Designing an antibody Fv against an archaeal DUF4145 domain-containing protein

A phenylalanine was the lone aromatic residue in a largely helical site on the target, an archaeal DUF4145 domain-containing protein. Nobody measured binding here; every structure and outcome was a computed prediction.

Target sequence: MISEREKVQIFLMEIQDIDDQINKQEHMRALRGMRALIEGLCKEICRINGFKIPENPKIPNLSGTLISNKIIDGHMKSWFDAFYSIANEAAHNVDSGNIIDPRPEMRNGVFNTTIEIGNLLILQLITKI

Starting Fv: VH: QVQLQQSGAEVKKPGSSVKVSCKASGGTLKTYIISWVRQAPGQGLEWMGGILPVLDTKNYAQKFQGRVTITADESTSTAYMELSSLRSEDTAVYYCAQQLLLLGNLDYWGKGTLVTVSS VL: SYVLTQPPSASGTPGQRVAISCSGSNSNLGFRLVHWYQQLPGAAPKLLIYSNNNRPSGVPDRFSGSNSGTSASLAISRLQSEDEADYYCAALLNSKFQLVFGGGTKVTVL

Modelled complex:
């Protein structure tokens, strides 16, 4: 059984892995990690509050659950949806069949947004310990 | 609003140790990092280490590894920084500050504790 | 070890604009959230700008920050005598709480 402290420590290790990938110029790997981190944090918030996790647990549906349960407001939902769109475009050119490296300005924006969202979510987990 | 109250100034001999306290009021220590930052006279700011009490996690700057010990007592809302094997170059003002975990900004600072190391 | 470099000093007359640069050891500063601290003479540092360009409540709008990806900048517009202080940039380096500070810039109001 993994304790609540251990779960938060695992998220911190994932963040460190993302930082390491950025420092090694592994930008696409880092972007995929950021999306997975945010999805994992959202799922964990659902678990500790007893919310039902959506059948397709991607960021738009997870943030929909969070806004329905008043964990986030409409401004935050908009941030989640924009982050998902940017992360998808930045990680790969999904429905066009091409992988395109994002411009540095877009990558920096996705990284900064991931940290802002991650801070909000991980603090909610920490306050429940 | 959180306020960080630090212990008073100290005069120490080389080779001894100092333990500075940092008491939080108007909030809790449990869920925020308490970081220690020092500033030698006329010099810049230097991160020494920090503690996140809810995870019982402590991390130190490599420069101070082996000489610094940071602890917290959640029952008294007080963090401590102990620096051993003091030298004259450890003369500095020692600050505690509340650090946000993922952003890393230091929102609230104590007023500082002057530690003077002289023979 | 990651280093943030600031000019050691900057000066201006009242009403002028002063800008302070903060450059990192490599081009990866754009992935960092850069914070700025003001230290008035004899006082503890105080958070001035966080997350590149956000002002905490109570900080005048003549203070602004930016991060171009290779360097960050603090700008002080409409310089006033009370702005005479030391200014430090800082960033979080990793998930182990590690902070790095720039060397500080002494701003003198002439």
């Amino acid at each position: 059984m993994i304790s609540e402290r251990e779960k938060v420590q695992i998220f911190l290790m994932e963040i460190q892995d993302i930082d390491d990938q950025i420092n090694k110029q592994e930008h696409m790997r880092a972007l995929r990690g950021m999306r997975a981190l945010i999805e994992g944090l959202c799922k964990e918030i659902c678990r500790i509050n007893g919310f039902k996790i959506p059948e397709n647990p991607k960021i738009p549906n997870l943030s929909g659950t969070l806004i329905s349960n008043k964990i986030i407001d409409g401004h935050m939902k908009s941030w989640f949806d924009a982050f998902y769109s940017i992360a998808n475009e930045a990680a790969h050119n999904v429905d066009s069949g091409n992988i395109i490296d994002p411009r540095p300005e877009m990558r920096n924006g996705v990284f900064n947004t991931t940290i802002e969202i991650g801070n909000l979510l991980i603090l909610q987990l920490i306050t429940k310990i | 609003q959180v306020q960080l109250q630090q212990s008073g100034a100290e005069v120490k001999k080389p080779g001894s140790s100092v333990k500075v306290s940092c008491k939080a009021s108007g909030g809790t220590l449990k869920t925020y990092i308490i970081s220690w930052v020092r500033q030698a006279p006329g010099q810049g700011l230097e991160w020494m280490g920090g503690i996140l009490p809810v995870l019982d996690t402590k991390n130190y700057a490599q420069k101070f590894q082996g000489r610094v010990t940071i602890t917290a007592d959640e029952s008294t809302s007080t963090a401590y920084m102990e620096l051993s094997s003091l030298r004259s170059e450890d003369t500095a003002v020692y600050y505690c500050a509340q650090q946000l975990l993922l952003l890393g900004n230091l929102d609230y600072w104590g007023k500082g504790t002057l530690v003077t190391v002289s023979s | 070890s990651y280093v943030l470099t600031q000019p050691p000093s900057a000066s201006g007359t009242p009403g002028q604009r002063v800008a302070i640069s903060c450059s990192g050891s490599n081009s990866n500063l754009g992935f960092r959230l850069v914070h700025w601290y003001q230290q008035l003479p004899g006082a503890a540092p105080k958070l001035l700008i966080y997350s590149n360009n956000n002002r905490p409540s109570g900080v005048p709008d003549r203070f602004s920050g930016s991060n171009s990806g290779t360097s960050a900048s603090l700008a002080i517009s409409r310089l006033q005598s009370e702005d005479e202080a030391d200014y430090y940039c800082a960033a979080l380096l990793n998930s182990k709480f590690q902070l790095v500070f720039g060397g500080g810039t002494k701003v003198t109001v002439l």

H: and L: mark the binder's heavy and light chains, each numbered sequentially, and target residues carry no prefix. Each trial began from the parent, the best design so far, and only improvements were carried forward.

Trial 1. L:S95->L replaced a CDR-L3 serine that hydrogen-bonded to Q16 through backbone and side chain. Against the parent, it likely tied on predicted binding. Leucine packed against I15 and Q16 but gave up the hydrogen bonds, apparently an even trade.

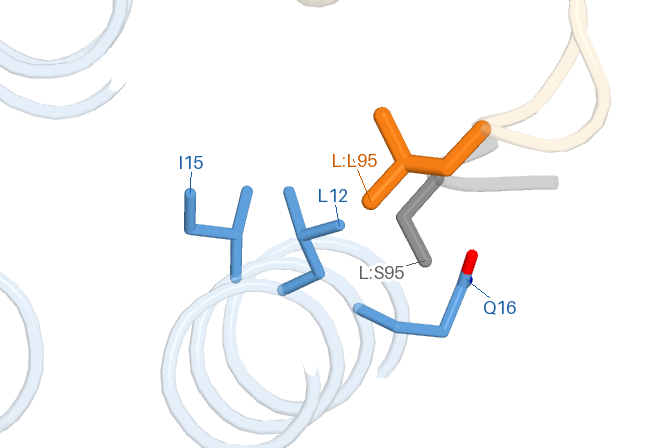
L:S95->L beside L12, I15 and Q16, with the old side chain gray, the new one orange and target residues blue. The close-ups each come from a single predicted structure, whose polar contacts are dashed; a bond that most other predictions lack is treated as absent in the text.

Trial 2. L:R32->H changed a CDR-L1 arginine that hydrogen-bonded to N23. The mutant looked like a step backward in the prediction. Histidine made no lasting contact, probably because it lacked arginine's reach.

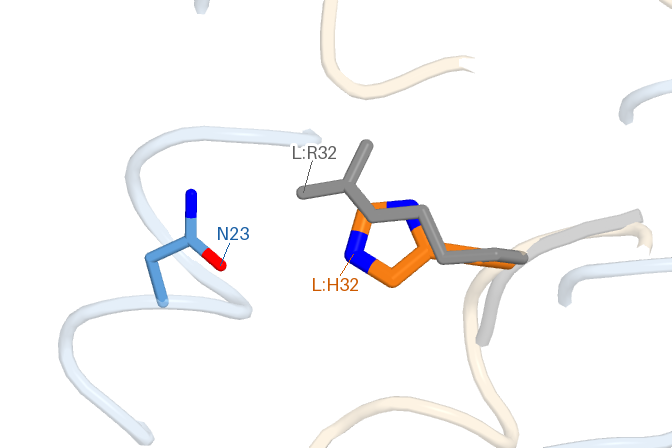
L:R32->H beside N23.

Trial 3. H:K30->W changed a CDR-H1 lysine that grazed I129. H:V54->Y changed a CDR-H2 valine that lay against I126 and I129 and made a backbone hydrogen bond to R5. Predicted affinity was severely compromised. The binder could not be placed reliably; either large ring may have crowded this end of the site.

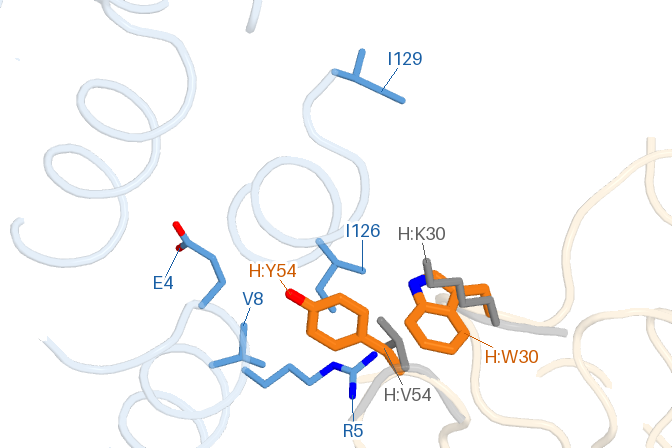
H:V54->Y and H:K30->W near R5, V8, I126 and I129.

Trial 4. H:V54->L altered the same valine, L:G30->S a glycine skimming N108 and N112, and L:R32->S the arginine bonded to N23. In this variant, modelled binding was far weaker than in the parent. No dependable pose emerged. Losing the arginine plausibly contributed, given trial 2, but the effects could not be separated.

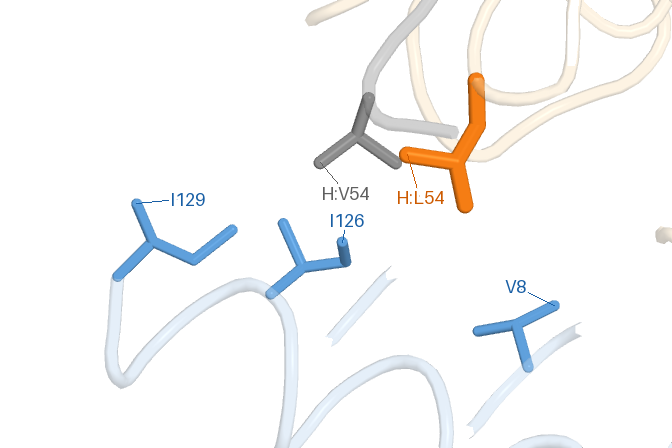
H:V54->L near V8, I126 and I129.

Trial 5. H:K58->I replaced a CDR-H2 lysine that had no stable contact with the target. Against the parent, it likely won on predicted binding, and it was kept. Isoleucine made no stable contact either, so the contacts left the gain unexplained.

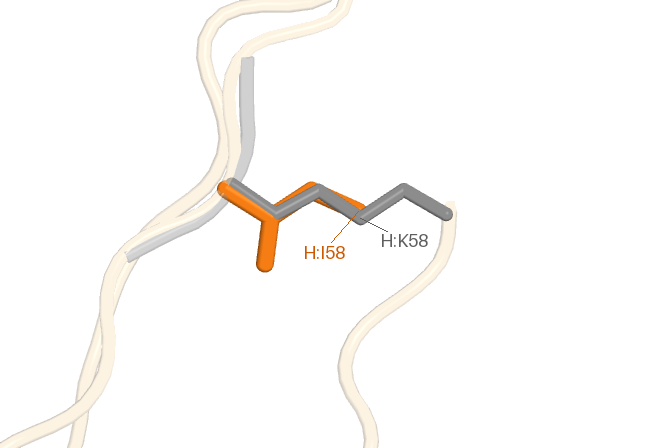
H:K58->I, with no target residue close enough to draw.

Trial 6. H:L101->I changed a CDR-H3 leucine resting on L12, and L:S95->M changed the serine bonded to Q16. The mutant looked like an improvement in the prediction and became the parent. Isoleucine stayed on L12, while methionine packed against I15 and Q16. Unlike leucine in trial 1, methionine preserved the backbone bond to Q16, which may have made its packing a net gain.

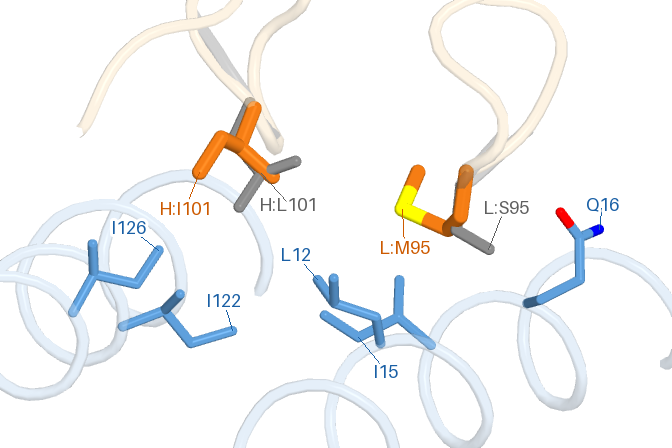
L:S95->M and H:L101->I with L12, I15, Q16, I122 and I126.

Trial 7. H:I101->L reverted the residue on L12, H:L103->V shortened a leucine covering I115, E116 and N119, and L:N54->L replaced a CDR-L2 asparagine brushing E116. Predicted affinity was essentially unaltered. H:L101 still met L12, H:V103 retained only N119, and L:L54 had no firm contact. Either the lost packing mattered little or the mutations offset one another.

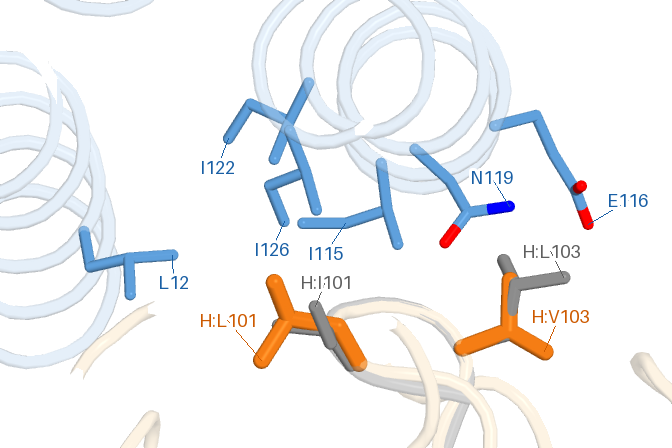
H:L103->V and H:I101->L with L12, I115, E116 and N119.

Trial 8. L:M95->S reverted the methionine lying against I15 and Q16. In this variant, computed binding was far weaker than in the parent. Serine regained its side-chain bond to Q16, and H:L102 gained a backbone bond to N119, but serine missed I15 and H:I101 came off L12. In this parent, methionine's nonpolar packing seemed worth more than the added hydrogen bonds.

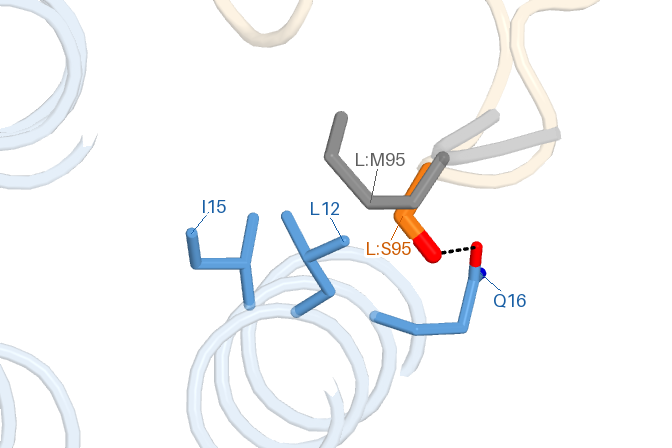
L:M95->S beside L12, I15 and Q16.

Trial 9. H:T31->H changed a threonine on I126 and T127, H:L55->K a leucine against R5, V8 and Q9, and H:I101->T the isoleucine on L12. Against the parent, the combination likely lost heavily on predicted binding. Its pose was too uncertain to read. A positive lysine near R5 was one possible cause, as was the loss of nonpolar surface.

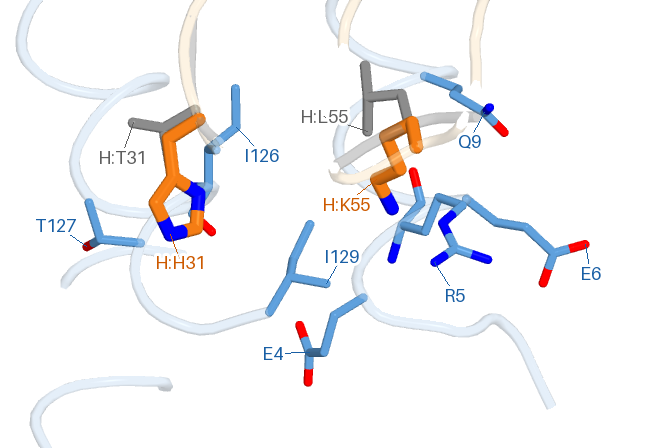
H:L55->K and H:T31->H, overlaid on the parent's pose, near R5, Q9, I126 and T127.

Trial 10. H:D56->K and L:R32->S changed residues that, in this parent, formed salt bridges with R5 and D19 respectively. L:L33->N changed a leucine against N112 and I115. Frankly, the mutant looked like a long step backward in the prediction. No trustworthy pose was found. Neither replacement could sustain its salt bridge, a plausible cost, though the more polar L:N33 may also have hurt.

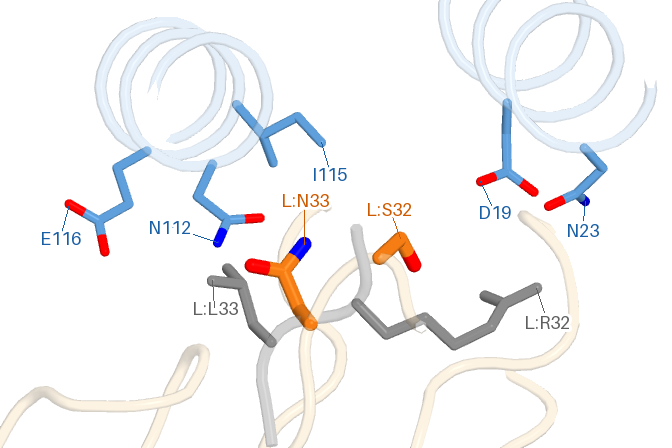
L:L33->N and L:R32->S with D19, N23, N112 and I115.

Trial 11. H:L55->M replaced the leucine against R5, V8 and Q9, and L:R32->N the arginine paired with D19. Expected affinity was badly compromised. Methionine kept the packing but lost a backbone bond to Q9, and asparagine merely grazed N108 and N112. Elsewhere, H:I101 left L12 and H:L102 gained a backbone bond to N119. The missing salt bridge was a reasonable suspect, although it was not isolated.

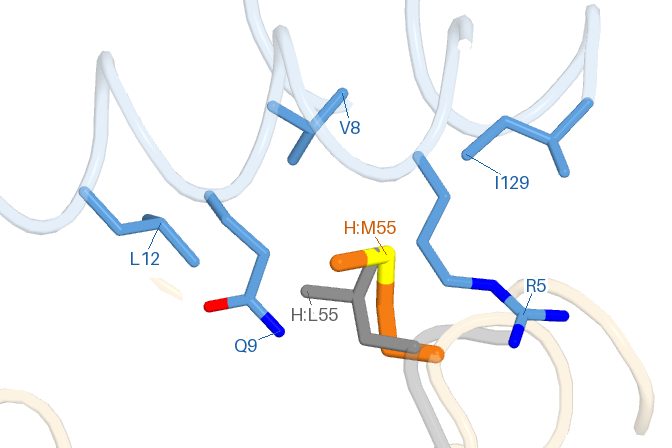
H:L55->M beside R5, V8 and Q9.

Trial 12. H:L100->A trimmed a leucine that brushed N119, L:N94->L replaced a CDR-L3 asparagine that brushed Q16, and L:M95->S removed the methionine on I15 and Q16. In this variant, predicted binding was stronger than in the parent, and all three were kept. L:L94 settled against I15, D19, F111 and I115. L:S95 made backbone bonds to Q16 and D19 and lay against D19 and D20, while H:A100 had no persistent contact. H:K30 engaged I126 and T127, although H:T31, H:I101 and H:L102 each lost some packing. Since L:M95->S alone had been costly, the new leucine probably took over the job of covering the nonpolar surface around I15, though the alanine may have helped.

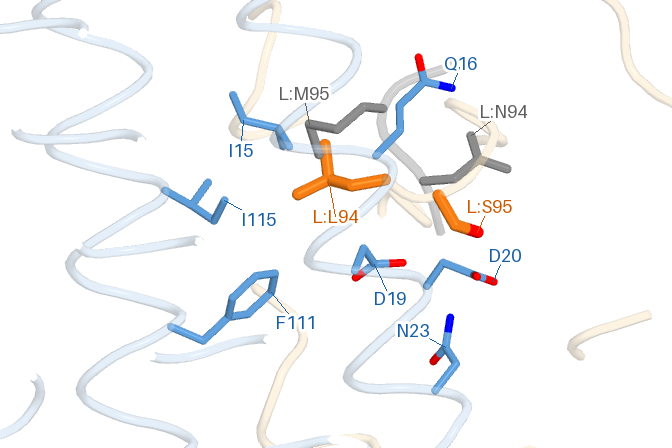
L:M95->S and L:N94->L near I15, D19, F111 and I115, with the earlier binder overlaid on the variant's pose.

Trial 13. H:L103->M changed the leucine on I115, E116 and N119, L:L33->I the leucine on N112, and L:S95->E the serine beside Q16, D19 and D20. Against the parent, the set likely lost on predicted binding. Methionine kept the same partners, isoleucine moved to F111 and I115, and glutamate held only the backbone bond to Q16. Despite new contacts elsewhere, L:F31 lost I22 and F111, and L:L94 lost I115. D19 and D20 may have repelled the glutamate, or the isoleucine may have displaced its neighbors.

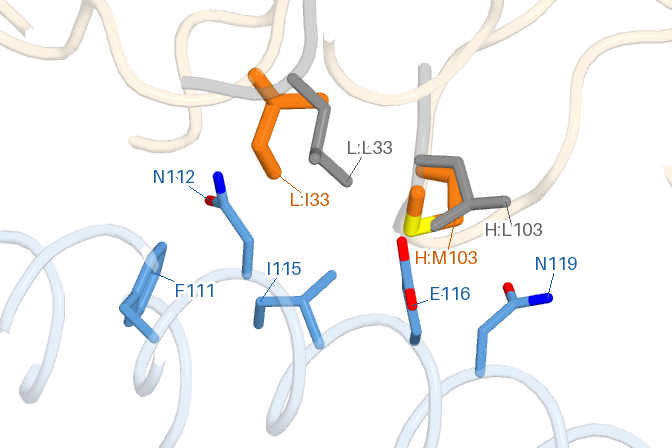
H:L103->M and L:L33->I with F111, N112, I115, E116 and N119.

Trial 14. L:F97->A removed a CDR-L3 ring that rested on L12 and Q16. The mutant looked like a wash in the prediction, so phenylalanine stayed. Alanine scarcely reached Q16, the backbone bond to Q16 passed from L:S95 to L:L94, and L:S95 gained a hydrogen bond to D19. The ring seemed dispensable, perhaps because the loop compensated.

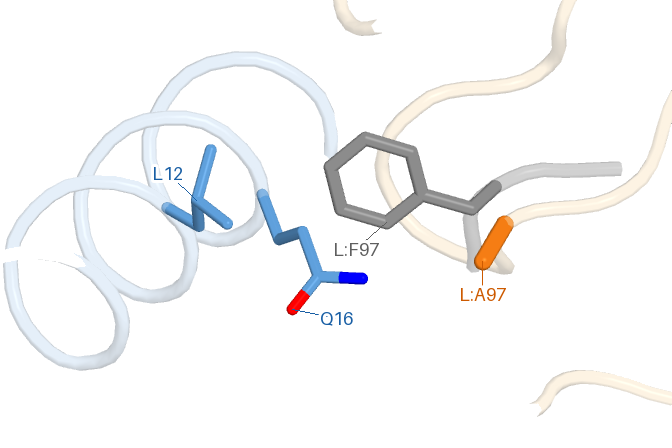
L:F97->A beside L12 and Q16.

Trial 15. L:L94->S changed the leucine against I15, D19, F111 and I115, and L:F97->Y added a hydroxyl to the ring on L12 and Q16. Modelled affinity was greatly compromised. Serine only grazed D19, and tyrosine found no steady partner. The L:R32 salt bridge and the L:S95 backbone bond to Q16 disappeared, though some packing appeared elsewhere. Losing the leucine was the likelier cause, since the ring had seemed dispensable, but tyrosine could have carried its own penalty.

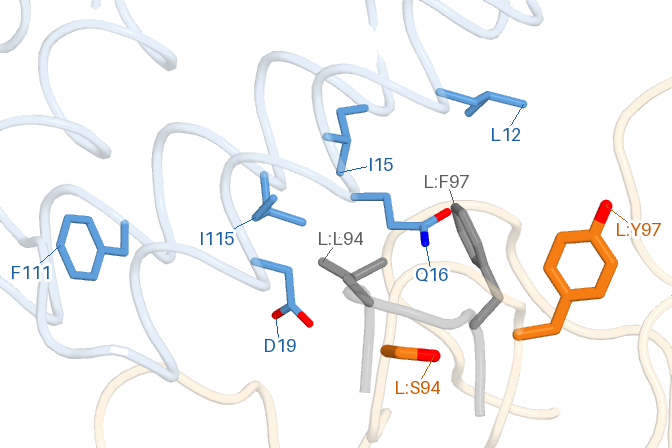
L:L94->S and L:F97->Y with L12, I15, Q16, D19, F111 and I115.

Trial 16. H:T57->D changed a threonine skimming Q9, H:I101->L an isoleucine now only loosely touching L12, N119, L123 and I126, and L:L33->K the leucine on N112. In this variant, predicted binding was far weaker than in the parent. Aspartate brushed L12, leucine packed against L123, and lysine formed a salt bridge with E116, while H:K30 let go of I126 and T127. The new bridge apparently could not repay that loss, or the cost of placing charges near nonpolar surface.

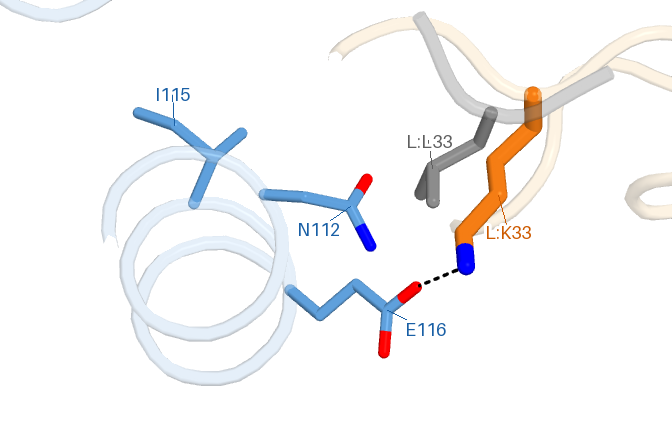
L:L33->K beside N112, I115 and E116.

The best design came from trial 12. It carried H:K58->I, H:L100->A, H:L101->I and L:N94->L, with L:S95 back to its starting serine. It was predicted to bind far better than the starting Fv, with a confidently modelled interface.

Final Fv: VH: QVQLQQSGAEVKKPGSSVKVSCKASGGTLKTYIISWVRQAPGQGLEWMGGILPVLDTINYAQKFQGRVTITADESTSTAYMELSSLRSEDTAVYYCAQQAILLGNLDYWGKGTLVTVSS VL: SYVLTQPPSASGTPGQRVAISCSGSNSNLGFRLVHWYQQLPGAAPKLLIYSNNNRPSGVPDRFSGSNSGTSASLAISRLQSEDEADYYCAALLLSKFQLVFGGGTKVTVL

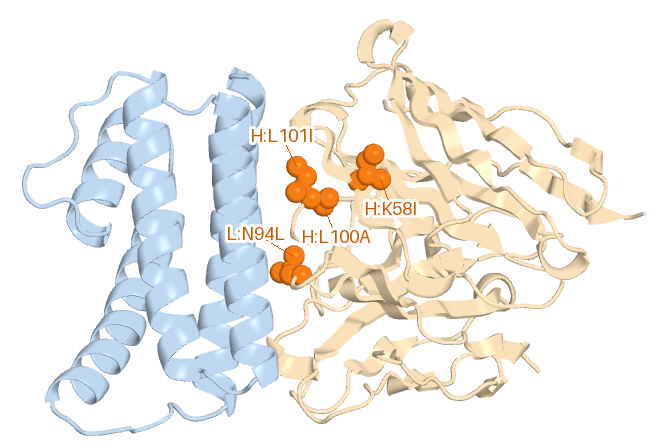
The final complex, with the target pale blue, the binder pale orange and side chains that differ from the start as orange spheres.

The predictions favored a binder that covered the nonpolar surface around I15, F111 and I115, using leucines at L:94, H:102 and H:103 and phenylalanine at L:31. Beside that patch they favored a long, positive side chain at L:32, where arginine reached D19 and N23; every variant that replaced it fared worse. Position L:95 depended on context: methionine served beside L:N94, while serine sufficed alongside L:L94 and H:A100.

At the other end of the site, the favored design set aliphatic H:V54 and H:L55 against R5, V8, Q9 and I129, with H:K30 reaching I126 and T127. Isoleucine at H:58 helped without steady contact, and the ring at L:97 appeared optional. The things to avoid, all inferred from combined mutations, were extra bulk at H:54, positive charge near R5, negative charge near D19 and D20, and polar replacements for the leucines at L:33 and L:94.